Mutating a minibinder against a bacterial ArsR family transcriptional regulator

The target is a bacterial transcriptional regulator of the ArsR family, possibly a single domain of it: MTDDIFQISEPHEDLLSELRGKMLSDDSLKDLADTFKLLSDFTRVKILYVLSLSELCVQDISELTGVSQSAVSHQLRILRNSRLVSWKKTGKQVFYSLNSDAVRALIEKGMEHSV

The starting design is an 88-residue minibinder: PTLKEKVQYIADNDFDEDALDIDDVAVDLYHNLFLIEDNGYDVYIDDEDGKLVVRATDEDGNRVVVEAEEIGEEDGFVEAKLTVTPVQ

Folding the sequences together gives this model.
């Protein structure tokens, strides 16, 4: 009789059924993994961090990060093509920003974890 | 070489820069001109009838405009023709 009290098979089956209905596809999880792979580069993280503070042109990013303008431009192409940053024309210049509130949250939460 | 020839060389140089749309091509050229040709140019990006162009002026006051035209697509990236035109 006491052994029946310690067996909880029905809740486990219900939980697994519920969780299976919430599962993302492998393709979605692969996209997530690819995003984290992009973030595993120190230079890219420095650029994303300063962009989390303000919209910036390449020169401002270079001065704040200590990364050369050519390296910044190269990394911005990678980040743009991966939809982590976007640009806009402001007058005669190009300014970069994080592509979405989701990207901003990702950087900010990463900072909270690492501090 | 003339400003047109210098800018055309940079535009024709194969940097293996991937671009997802034609406006990204213009932004990439803007950055390349700014970085490759030392501060002898005044380079900026401009909007002409909803199309981005890149303008450059050398120390002698010679001016060019660079226009990008999409001519195809390969592997999701645009293929573009860059045309450099002297401006008075």
């Amino acid at each position: 009789m006491t052994d029946d009290i310690f067996q909880i098979s029905e809740p486990h089956e219900d939980l697994l059924s519920e969780l299976r209905g919430k599962m993302l596809s492998d393709d979605s999880l692969k996209d997530l993994a690819d995003t984290f792979k992009l973030l595993s580069d120190f230079t890219r993280v420095k650029i994303l961090y300063v962009l989390s503070l303000s919209e910036l042109c390449v020169q401002d990013i270079s001065e704040l990060t200590g990364v050369s303008q050519s390296a910044v431009s190269h990394q911005l192409r990678i980040l743009r093509n991966s939809r982590l940053v976007s640009w806009k024309k402001t007058g005669k210049q190009v300014f970069y920003s994080l592509n979405s509130d989701a990207v901003r949250a990702l950087i900010e939460k990463g900072m909270e974890h690492s501090v | 070489p003339t400003l047109k020839e210098k800018v055309q060389y940079i535009a024709d140089n194969d940097f293996d820069e991937d671009a997802l749309d034609i406006d990204d091509v213009a932004v990439d050229l803007y950055h390349n001109l700014f970085l490759i040709e030392d501060n002898g140019y005044d380079v900026y990006i401009d909007d002409e009838d909803g199309k981005l162009v890149v303008r450059a002026t050398d120390e002698d006051g010679n001016r060019v405009v660079v226009e990008a035209e999409e001519i195809g697509e390969e592997d999701g990236f645009v293929e573009a023709k860059l045309t450099v035109t002297p401006v008075q």

Its second helix supplies much of the interface. Along it, Asp24 and Asp28 form salt bridges with target Arg80, while Asp23, Val27 and Tyr30 cover a strand surface formed by target Trp87 and Val94. Farther on, His31 hydrogen-bonds to target Tyr96, and Leu35 rests on target Gln69 and Ser70. The loop before this helix meets target Asn81, and the binder's first strand lies beside target Lys89 and Lys92. All structures and binding effects here are computed, and none has been tested experimentally.

1. Y30L+Y44E is a far poorer predicted binder than the starting design. Tyr30, on the helix, lies against target Val94, and Tyr44, on the first strand, against target Lys92. The variant has no reliable pose. Losing broad aromatic surfaces could explain this, though either mutation might be responsible.

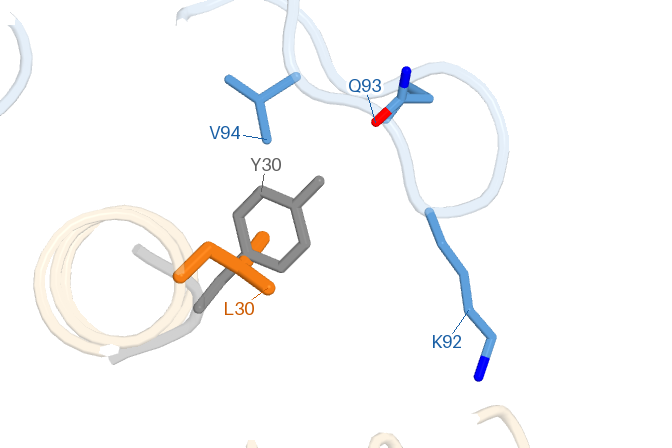
Y30L near target Lys92, Gln93 and Val94, with the old side chain gray, the new one orange and target residues blue. Throughout, dashed lines are the polar contacts of just the one model drawn; the description keeps to bonds found in a majority of the models.

2. L20M+D46I is strongly disfavored by the calculation. Leu20 sits in the loop against target Asn81, and Asp46 on the first strand grazes target Lys89. The pair makes one side chain more flexible and removes a negative charge near a lysine, but with the binding mode uncertain, neither can be singled out.

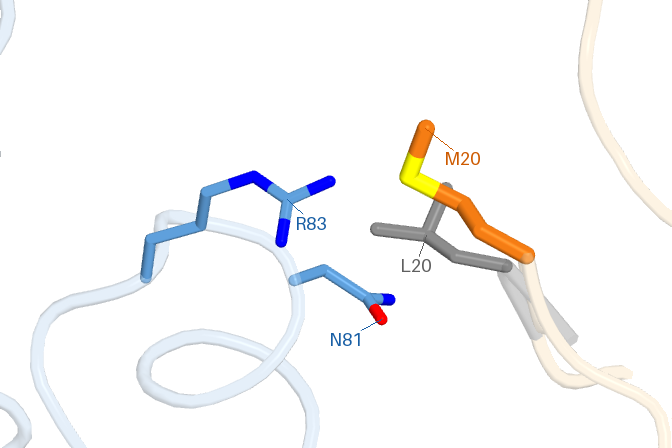
L20M overlaid on the earlier design's pose, near target Asn81 and Arg83.

3. With D28L+N32E, predicted binding is reduced, and no dependable pose emerges. Asp28 lies against target Arg77 and pairs with target Arg80, while Asn32, one helical turn on, has no lasting contact. Leucine cannot form a salt bridge, a plausible cost, although the glutamate's effect is unknown.

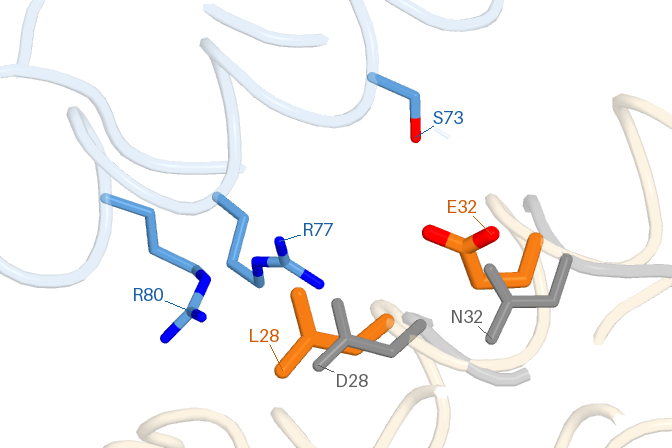
D28L+N32E with target Ser73, Arg77 and Arg80.

4. N32A is predicted to destabilize the complex severely, leaving its geometry uncertain. Since Asn32 makes no consistent target contact, the contacts do not explain this. A polar side chain may be preferable so close to target Arg77.

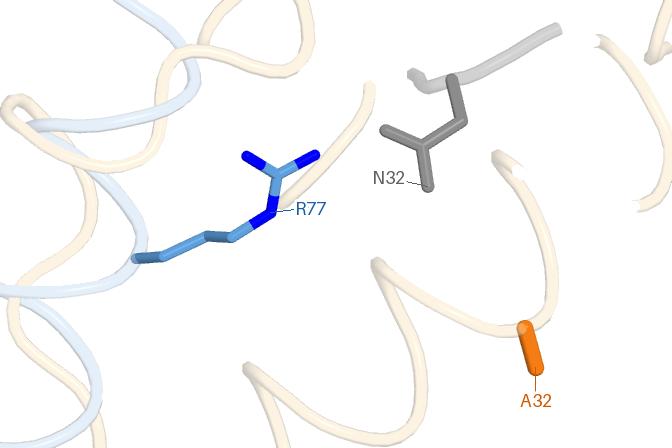
N32A overlaid on the earlier design's pose, near target Arg77.

5. I45Q+D46A gives a much poorer predicted binder that cannot be placed reliably. Ile45 normally nestles against target Lys89 and Val94. Glutamine puts a polar amide on that hydrophobic contact, while alanine removes the neighboring charge near target Lys89. Either could hurt.

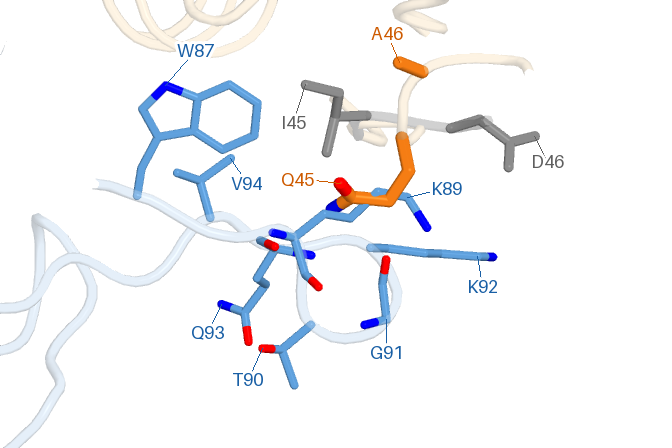
I45Q+D46A overlaid on the earlier design's pose, beside target Trp87 and the stretch from Lys89 to Val94.

6. N32D is favored by the calculation and becomes the current lead. Neither side chain holds a persistent target contact at this stage. Aspartate keeps asparagine's shape and adds negative charge near target Arg77, so electrostatic attraction is a reasonable inference, and one that alanine could not supply.

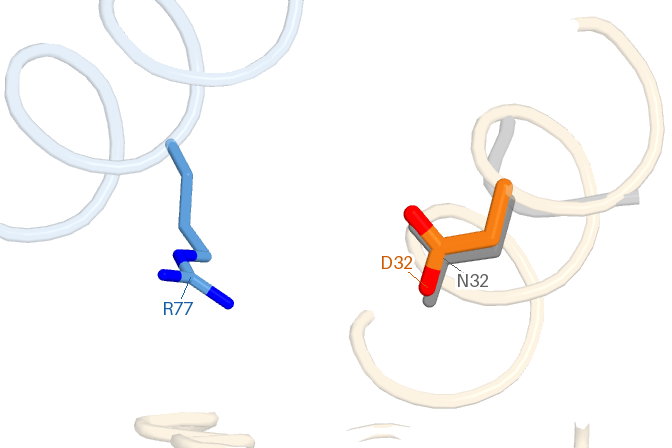
N32D near target Arg77.

7. Y30V+I45W sharply reduces predicted binding relative to the current lead. There, Tyr30 and Ile45 both touch target Val94, and the backbone of Ile45 hydrogen-bonds to that of target Lys92. Shrinking one side chain while enlarging the other probably spoils this shared fit, though the variant yields no trustworthy pose to check.

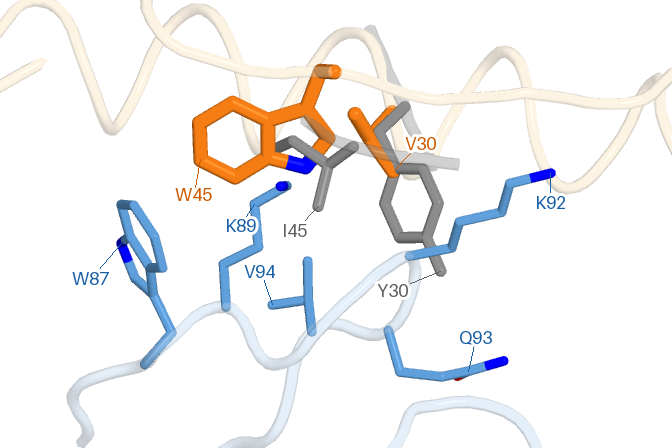
Y30V+I45W with target Trp87, Lys89, Lys92, Gln93 and Val94.

8. A19Y is heavily disfavored by the calculation, with no well-defined docking. Ala19, in the loop, only brushes target Arg80. A tyrosine ring may crowd that arginine or distort the loop, so a light contact need not mean there is room to grow.

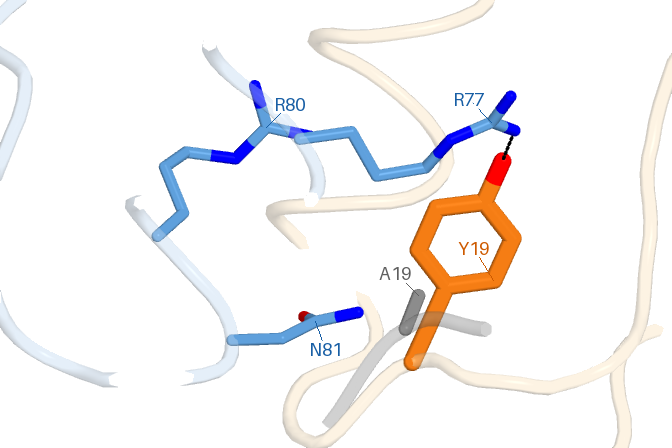
A19Y near target Arg77, Arg80 and Asn81.

9. F15L+D24I is predicted to destabilize the complex greatly, and the pose becomes unreliable. Phe15 in the loop has no regular target contact, whereas Asp24 forms a salt bridge with target Arg80 and a hydrogen bond to target Trp87. Isoleucine can make neither, so it is the likelier culprit, although F15L could also disturb the binder's fold.

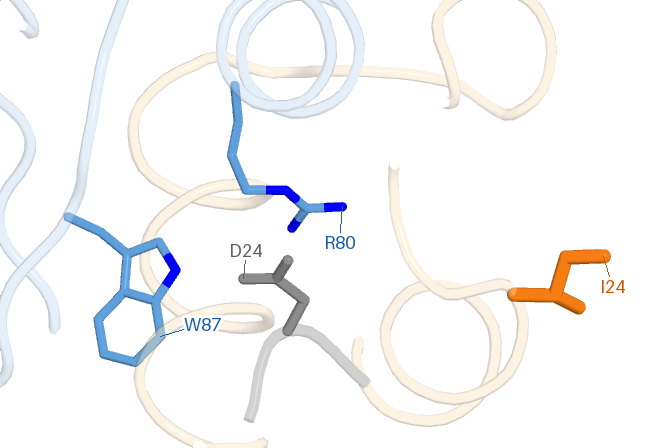
D24I overlaid on the earlier design's pose, with target Arg80 and Trp87.

10. D18E leaves predicted binding essentially unchanged and is not kept. Asp18 in the loop makes a backbone hydrogen bond to target Asn81, and Glu18 makes such bonds to target Arg80 as well. The extra link brings no evident benefit.

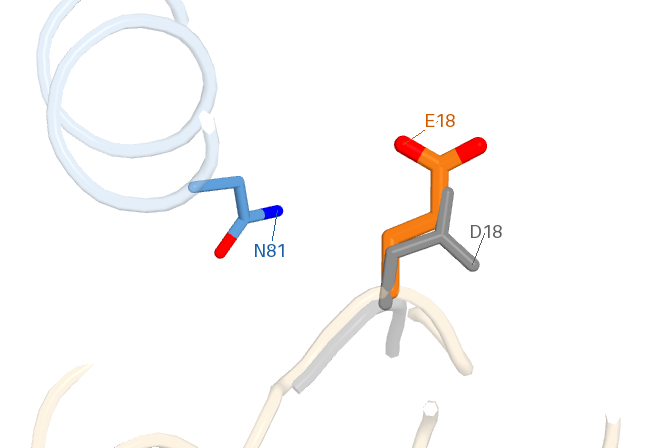
D18E beside target Asn81.

11. D18Q is predicted to stabilize the complex and becomes the current lead, retaining N32D. Gln18 has the same backbone hydrogen bonds to target Arg80 and Asn81 as glutamate, so these cannot explain the gain by themselves. Perhaps a neutral amide eases repulsion within this very acidic loop.

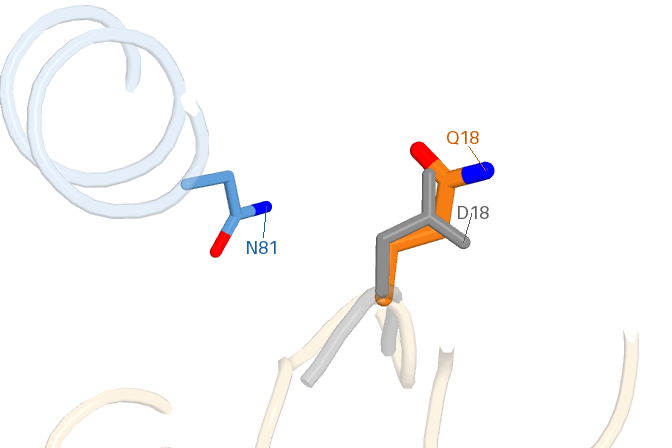
D18Q beside target Asn81.

12. With L20P, predicted binding stays about level, and the current lead stands. Leucine's packing against target Asn81 gives way to glancing contacts with target Arg80 and Asn81. Proline may compensate for the lost surface by stiffening the loop.

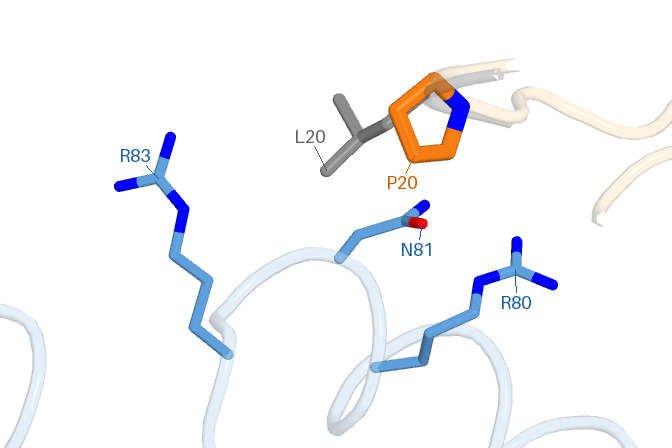
L20P with target Arg80, Asn81 and Arg83.

13. Q18D+L20G is a poorer predicted binder. Restoring Asp18 drops the backbone hydrogen bond to target Arg80, and Gly20 hardly reaches target Asn81. Farther away, His31 loses its packing on target Val58. Glycine may loosen the loop, but undoing the favorable glutamine could account for the decline by itself.

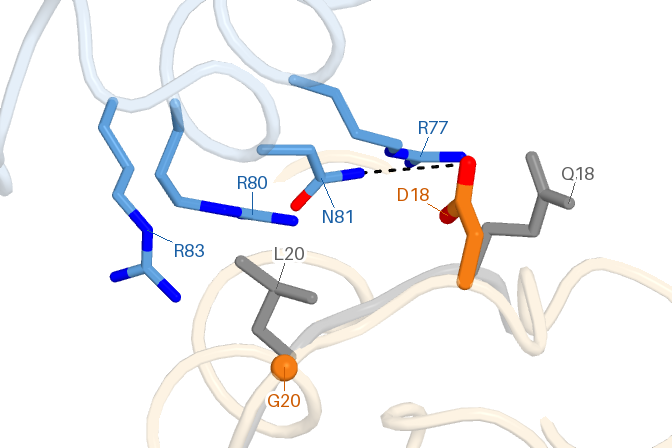
Q18D+L20G with target Arg77, Arg80, Asn81 and Arg83.

14. L35A makes little difference to predicted binding and is set aside. Leu35, late in the helix, rests on target Gln69 and Ser70, while alanine just skims Ser70. A large hydrophobic side chain apparently earns little against these polar residues.

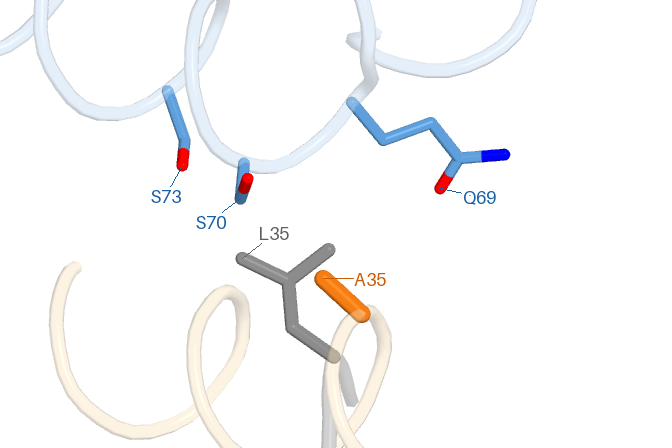
L35A with target Gln69, Ser70 and Ser73.

15. For A19T+Y44D, predicted binding is greatly reduced, with no credible pose. Threonine adds branching where Ala19 lightly touches target Arg80 and Asn81, and aspartate removes the ring lying against target Lys92. The result resembles earlier substitutions at both positions, but does not separate their effects.

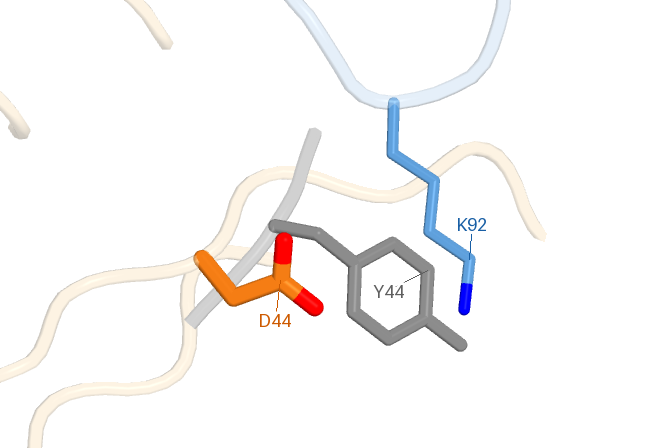
Y44D beside target Lys92.

16. L20I is disfavored by the calculation. Isoleucine contacts target Asn81 just as leucine does, so the contacts offer no explanation. Branching next to the backbone may suit this loop less well than leucine's shape or proline's ring.

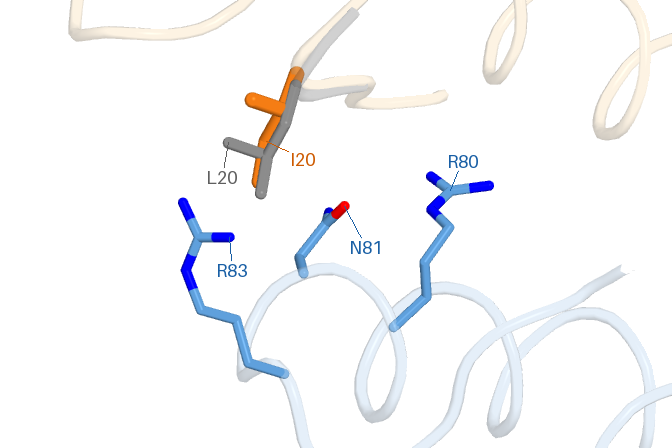
L20I with target Arg80, Asn81 and Arg83.

17. L20P+L35A improves predicted binding and joins N32D and D18Q in the current lead. As in the single variants, the leucine contacts give way to light ones, Pro20 with target Arg80 and Asn81, and Ala35 with target Ser70. Neither mutation helps noticeably alone. Trimming both ends of the contact surface may let the helix settle better, though the contacts do not show this.

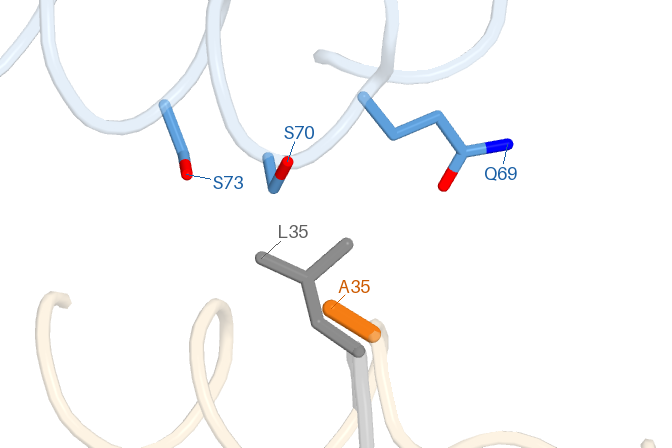
L35A in the double variant, with target Gln69, Ser70 and Ser73.

18. H31N+F34L is a better predicted binder, and both mutations enter the current lead. In the helix, Asn31 keeps the hydrogen bond to target Tyr96 but gives up histidine's packing on target Val58, Ser73 and Tyr96. Leu34 sits against target Gln59, where phenylalanine only grazed Gln59 and Gln69, and Ala35 now meets target Gln69. Smaller side chains seem to allow a closer fit, with the credit belonging to the pair.

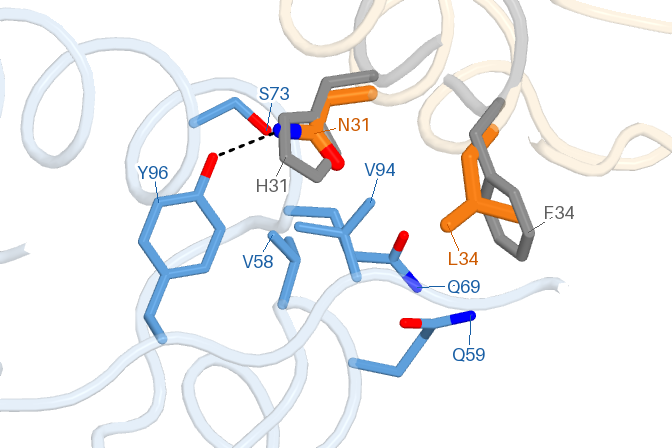
H31N+F34L with target Val58, Gln59, Gln69, Ser73, Val94 and Tyr96.

19. Y44E+L52W is predicted to destabilize the complex substantially and is dropped. Glu44 keeps the contact with target Lys92 and adds a salt bridge, and Asp46 also comes against that lysine. On the second strand, however, Trp52 meets target Lys89 instead of leucine's partner Trp87, and Ile45 loses contact with target Gln93. The tryptophan may displace the strands, or losing tyrosine may cost more than the salt bridge returns.

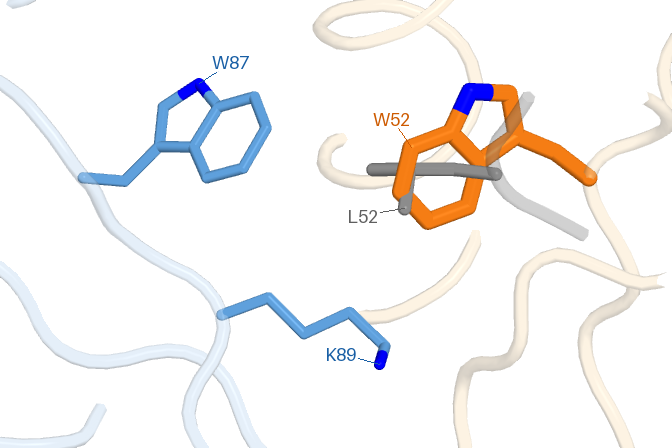
L52W with target Trp87 and Lys89.

The best design overall is variant 18, carrying D18Q+L20P+H31N+N32D+F34L+L35A: PTLKEKVQYIADNDFDEQAPDIDDVAVDLYNDLLAIEDNGYDVYIDDEDGKLVVRATDEDGNRVVVEAEEIGEEDGFVEAKLTVTPVQ

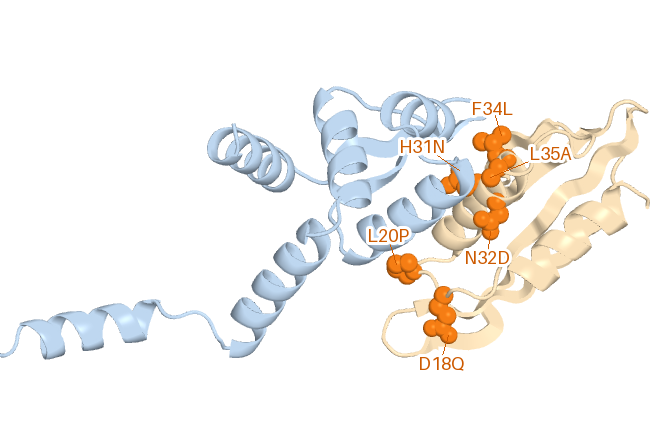
The whole final complex, with the target pale blue, the binder pale orange and side chains that differ from the start as orange spheres.

This design is a far better predicted binder than the start, and its interface is modeled with confidence. The predictions favor acidic side chains facing the target's arginines. In the final model, Asp24 pairs with target Arg80, Asp28 with Arg77 and Arg80, and Asp32 now forms a salt bridge with Arg77.

On the target's strands, they favor keeping the original packing: Asp23, Val27 and Leu52 against target Trp87, Val27, Tyr30 and Ile45 against target Val94, and Tyr44 against target Lys92, with Ile45 also supplying a backbone hydrogen bond. The mutations here all come in pairs, so individual requirements are less certain.

Toward the end of the helix, the predictions favor modest side chains: Asn31 to hydrogen-bond with target Tyr96, and Leu34 and Ala35 against target Gln59, Gln69 and Ser70. In the loop, they favor glutamine at 18, although it has no clear contact in the final model, and proline at 20 when combined with Ala35. They argue against bulk at binder position 19, isoleucine at 20, alanine at 32, and variants that replace the helix's aspartates with hydrophobic residues, put an acid at 44 or introduce tryptophan at 45 or 52.